Nanobody design against a uracil-DNA glycosylase-like domain

A leucine on one of the target's helices sits at the heart of this site, with binder side chains gathered around it. The target is a uracil-DNA glycosylase-like domain-containing protein, possibly just one domain of it, and the binder is a 112-residue nanobody. All structures and binding effects here are computed, and none is measured.

Target: MCHYQKGTKNEVAFVFSCPGAAEEAANKPAAGRTGNNLQQLLNILSKKYGEKIEWSREAITITNAWSHIEHRKLTGRTEATVREVLTEENLTRLEAELRPVEGLVITSGGMAALAVNALKSAGRIHNEVKVLHIRHLGLRALNQIKVDVRGEPILSVADQLAKDHSLSSPQAGRENTMKRLEVVAAEIGKELIIHEL

Starting nanobody: EVQLVESGGGLVQAGGSLRLSCVASGITISNSFMAWYRQPPGNERDWVATIEGSDTDYADSVKGRFTVSRDNAKNTLYLQMNSLEPEDTATYYCWDVFRNIWGQGTLVTVSS

Numbering is sequential along each chain, not by an antibody scheme. That leucine, target L114, initially meets binder F33, W95 and V97. Nearby, binder W47 covers target V82, R83 and L86, and binder D60 forms a salt bridge with R83. Each candidate edits the parent, the best nanobody so far, and is compared with it.

Candidate 1. D55R/F98Y changes a CDR2 aspartate with no stable target contact and a CDR3 phenylalanine that grazes target H133 and I134. The pair is predicted to be advantageous and becomes the parent. R55 forms a salt bridge with target E79 and a hydrogen bond to the A80 backbone, while Y98 lies against target G109 and G110, hydrogen-bonding to the latter's backbone. Either edit could account for the gain.

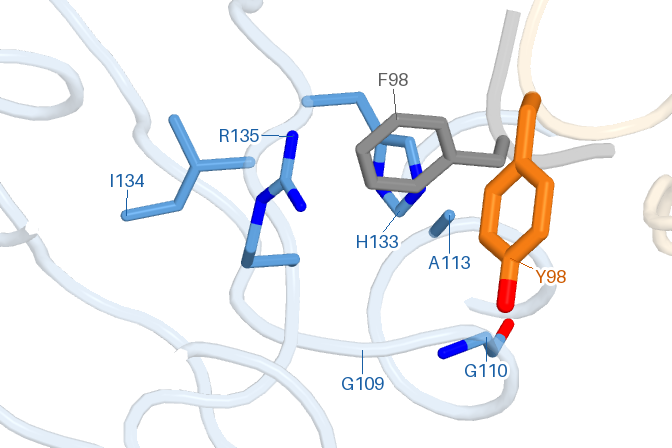
F98Y near target G109, G110 and H133, with the old side chain gray, the new one orange and target residues blue. Only one of the repeated predictions is pictured each time, with dashes for its possible hydrogen bonds; some don't hold up in repeat predictions, and the text doesn't count them.

Candidate 2. D57Y replaces a CDR2 aspartate resting against target V82. Predicted binding is far weaker, and the parent stays. The complex cannot be modelled reliably, though a ring may be too bulky here.

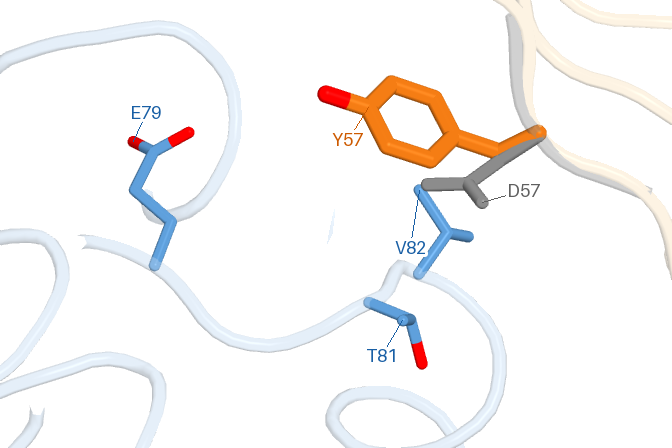
D57Y overlaid on the parent's pose, near target E79, T81 and V82.

Candidate 3. Y98E removes the tyrosine that contacts target G109 and G110. The result is a large predicted gain, and it is carried forward. E98 lies along target G110, A113 and H133, while binder F33 reaches target V82 and binder N100 settles against target N117. A flexible side chain may seat the loop better, but no salt bridge appears to implicate the charge.

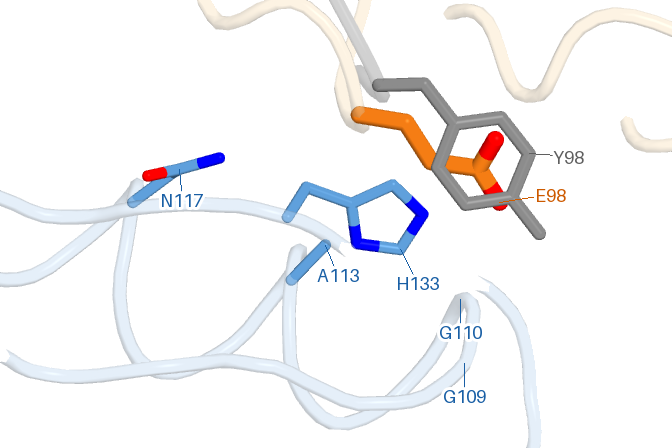
Y98E beside target G110, A113 and H133.

Candidate 4. T50R lengthens a CDR2 threonine that touches target V82. It scores far below the parent and is dropped. R50 still meets V82 and forms a salt bridge with target E79, but binder F33 loses its V82 contact. Crowding probably costs more than the charge pair returns.

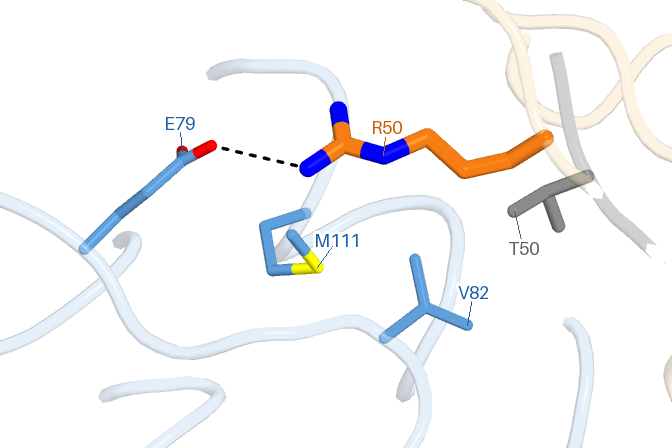
T50R among target E79, V82 and M111.

Candidate 5. F33N/T50P alters the CDR1 ring spanning target V82, G110 and L114, along with the threonine beside V82. The combination is computed to be strongly unfavorable and is not kept. No credible arrangement emerges. Asparagine gives up hydrophobic surface and proline can distort a strand, so either may be responsible.

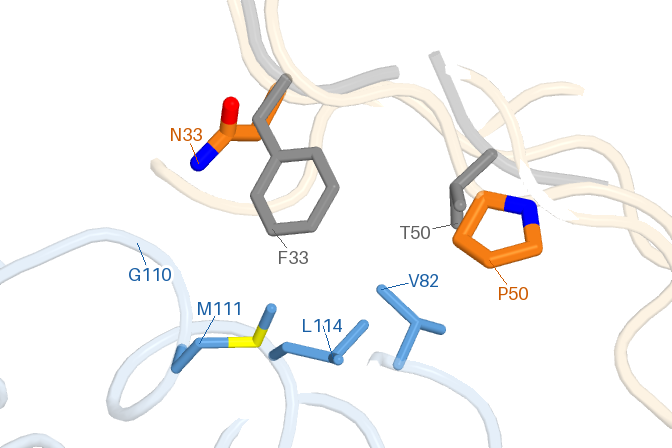
F33N/T50P overlaid on the parent's pose, near target V82, G110 and L114.

Candidate 6. E98Q/N100Y changes CDR3 residues that touch target G110, A113 and H133 (from 98) and target N117 (from 100). A large predicted loss leaves the parent in place. The binder's position is too uncertain to read contacts, and the lost charge cannot be separated from the added bulk.

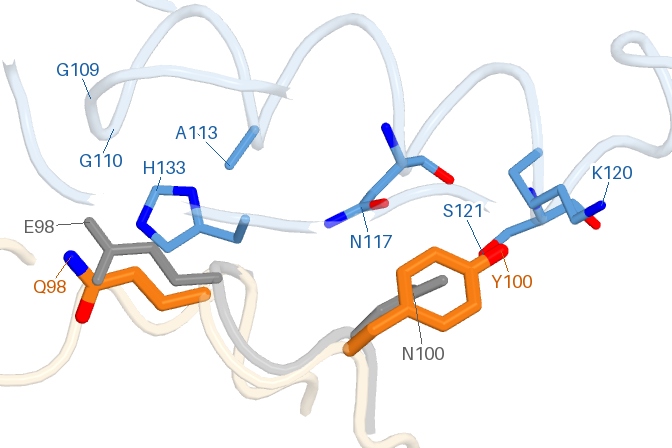
E98Q/N100Y overlaid on the parent's pose, near target A113, N117 and H133.

Candidate 7. I29V shortens a CDR1 residue with no lasting target contact. It scores above the parent and replaces it. V29 also stays clear of the target, and binder F33 lets go of target V82. The contacts do not explain the gain.

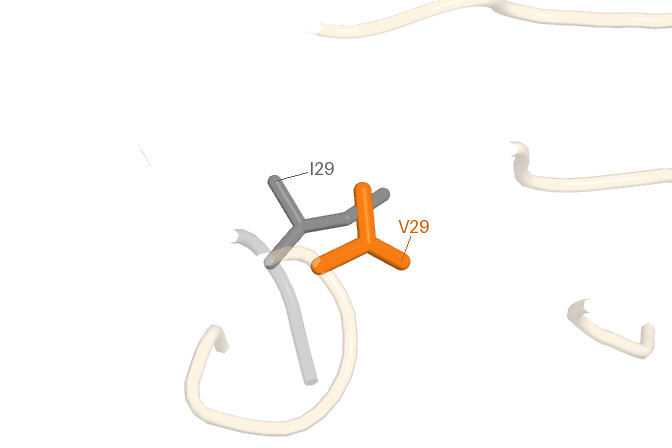
I29V, with no target residue close enough to draw.

Candidate 8. D57E/E98Y extends the aspartate against target V82 and restores tyrosine where glutamate touches target A113 and H133. The pair is predicted to be tolerated, with no real gain, so the parent stands. E57 meets target T81 and V82 and hydrogen-bonds to the V82 backbone. Y98 retains the glutamate's partners, and its backbone hydrogen-bonds to target N117. Glutamate's earlier advantage may depend on context, or E57 may compensate for its removal.

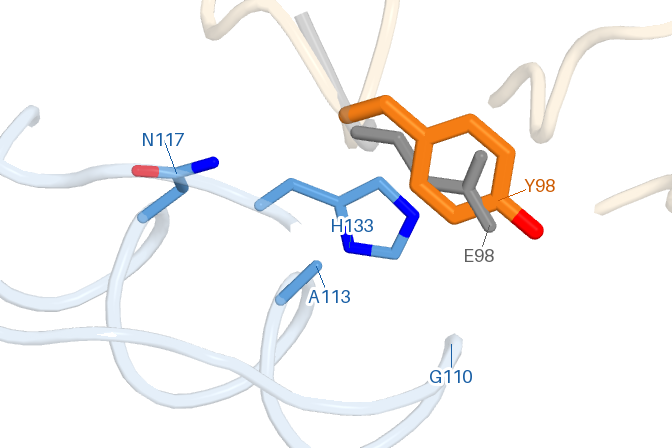
E98Y beside target A113, N117 and H133.

Candidate 9. V97L enlarges a CDR3 valine that sits against target A113 and L114 and hydrogen-bonds through its backbone to target N117. This is predicted to be severely damaging and is discarded. No dependable model of the complex results, perhaps because leucine overfills a close fit against the helix.

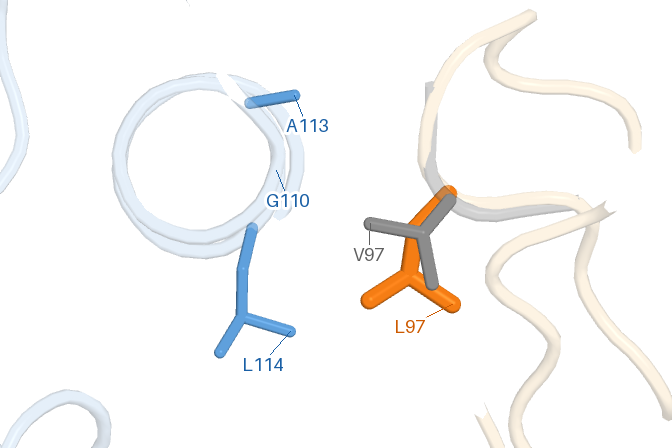
V97L overlaid on the parent's pose, near target G110, A113 and L114.

Candidate 10. F33Y/R55L adds a hydroxyl to the ring on target G110 and L114 and removes the arginine paired with target E79. Predicted binding is much weaker, and neither edit is kept. The binding mode is unresolved. A poorly accommodated hydroxyl, an exposed leucine or the missing charge pair could each contribute.

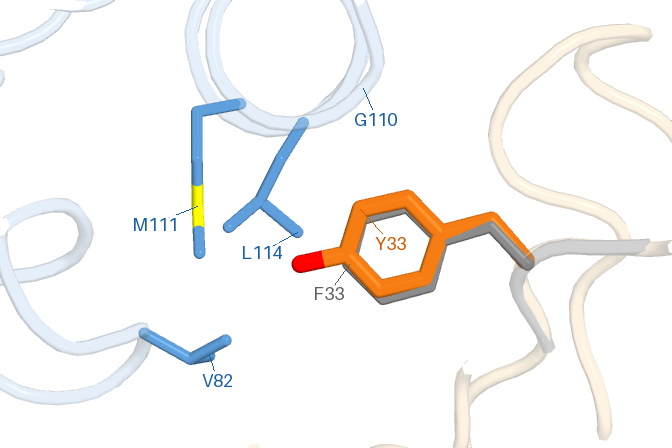
F33Y overlaid on the parent's pose, near target G110, M111 and L114.

Candidate 11. W95S removes the CDR3 tryptophan covering target L114, N117 and A118. The predicted loss is large, and the parent remains. S95 makes no stable target contact, binder V97 loses its hydrogen bond to N117, and binder E98 leaves target A113 and H133. Binder F33 and D57 gain contacts, but binder E52 approaches the like-charged target E79. The broad ring appears to anchor the whole loop.

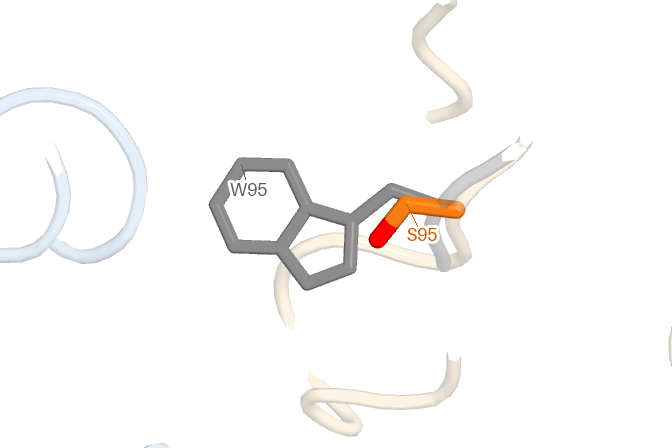
W95S with the parent overlaid on the new pose and no target residue close enough to draw.

Candidate 12. N100F replaces the asparagine that touches target N117 and hydrogen-bonds to target S121. It is computed to be highly unfavorable and is set aside. F100 meets target N117 and H133, but the binder shifts. Although V97 gains target G110, it loses its hydrogen bond to N117, while W95 leaves target A118 and E98 leaves target A113. The ring seems to displace its neighbors.

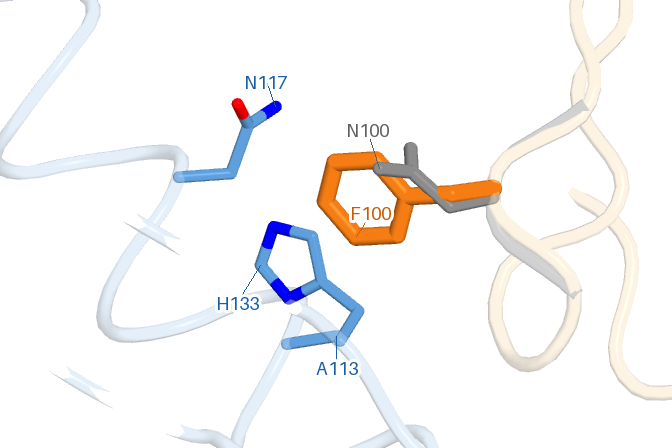
N100F near target A113, N117 and H133, with the parent overlaid on the new pose.

Candidate 13. N100I puts a smaller hydrophobic residue in place of the same asparagine, the partner of target N117 and S121. It too scores far below the parent, which is retained. No trustworthy placement is found. Like phenylalanine, isoleucine has no side-chain hydrogen bond to offer S121, suggesting that polarity matters here.

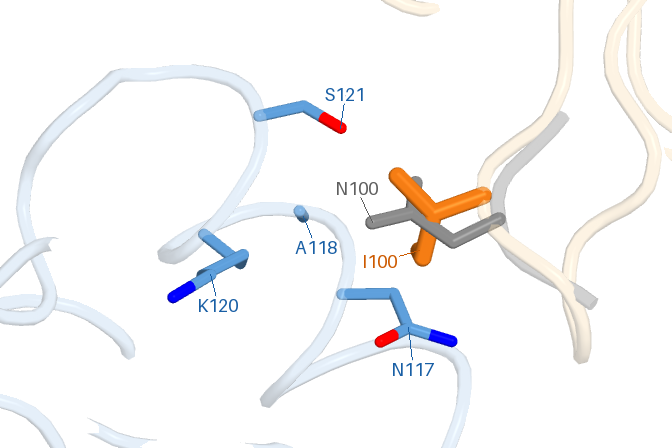
N100I overlaid on the parent's pose, near target N117, K120 and S121.

Candidate 14. R55N exchanges the arginine bridging to target E79 for a neutral amide. Predicted binding is essentially unchanged, and the parent is kept. N55 has no persistent target contact. Binder D57 leaves target V82 for a salt bridge with target R83, and the backbone of binder Y58 also hydrogen-bonds to R83, possibly offsetting the loss.

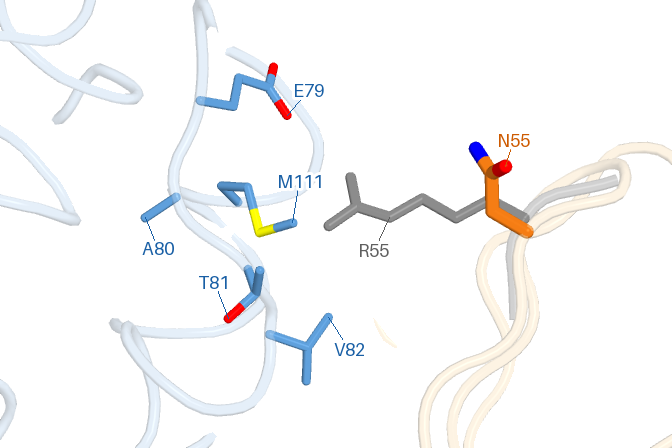
R55N near target E79, A80 and T81.

Candidate 15. F33I/E98P changes the ring on target G110 and L114 and the glutamate on target A113 and H133. The pair scores level with the parent and is not adopted. I33 keeps only G110, while P98 touches H133 and makes a backbone hydrogen bond to target N117. In this combination, neither the ring nor the charge appears essential.

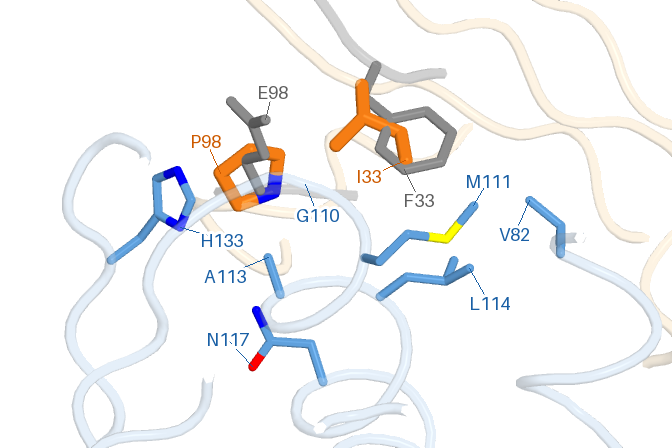
F33I/E98P near target G110, L114, N117 and H133.

Candidate 16. R55S puts a small polar residue in place of the arginine paired with target E79. The edit is predicted to be neutral, so the parent holds. S55 forms no stable contact and nothing new appears elsewhere, suggesting that this salt bridge contributes little.

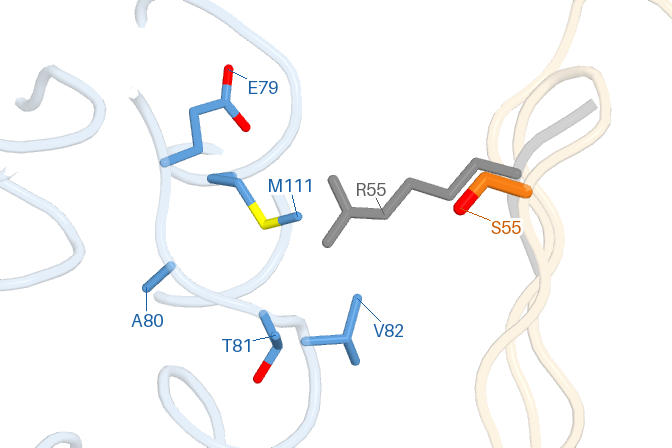
R55S near target E79, A80 and T81.

Candidate 17. R55W places a large aromatic ring where arginine meets target E79. Predicted binding is weaker, and the edit is dropped. W55 finds no lasting partner, and binder D57 loses target V82. Since asparagine and serine are tolerated, bulk or hydrophobicity is a likelier cause than the lost charge.

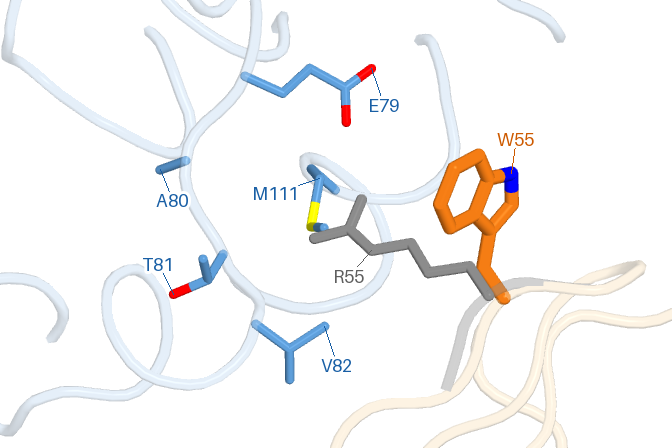
R55W near target E79, T81 and V82.

The best design is candidate 7, carrying I29V/D55R/F98E relative to the start. It scores far above the starting nanobody, and its interface is modelled with confidence.

Final nanobody: EVQLVESGGGLVQAGGSLRLSCVASGITVSNSFMAWYRQPPGNERDWVATIEGSRTDYADSVKGRFTVSRDNAKNTLYLQMNSLEPEDTATYYCWDVERNIWGQGTLVTVSS

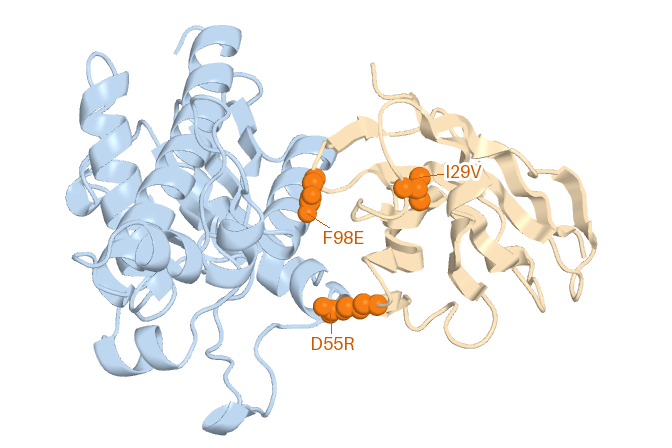
The final complex, with the target pale blue, the binder pale orange and side chains that differ from the start as orange spheres.

The predictions favor a close fit of CDR3 to the target helix bearing A113, L114, N117 and S121. On the binder, that means a broad tryptophan at 95, a compact valine at 97 and a small polar asparagine at 100. Framework W102 also hydrogen-bonds to target S121, though its importance is untested. Position 98, beside target H133, is more permissive: glutamate gives a large predicted gain over tyrosine, yet tyrosine and proline are each tolerated alongside another edit. Position 33 appears to suit a nonpolar side chain over target G110, and valine at 29 is favored for reasons the contacts do not show.

Around target V82, the predictions favor a small residue at binder 50 and an acidic one at 57, beside the never-edited W47. Position 55 accepts arginine or a small polar residue. The changes to avoid are shrinking W95, enlarging V97, making 100 hydrophobic, placing large rings at 55 or 57, and reaching for target E79 with an arginine at 50.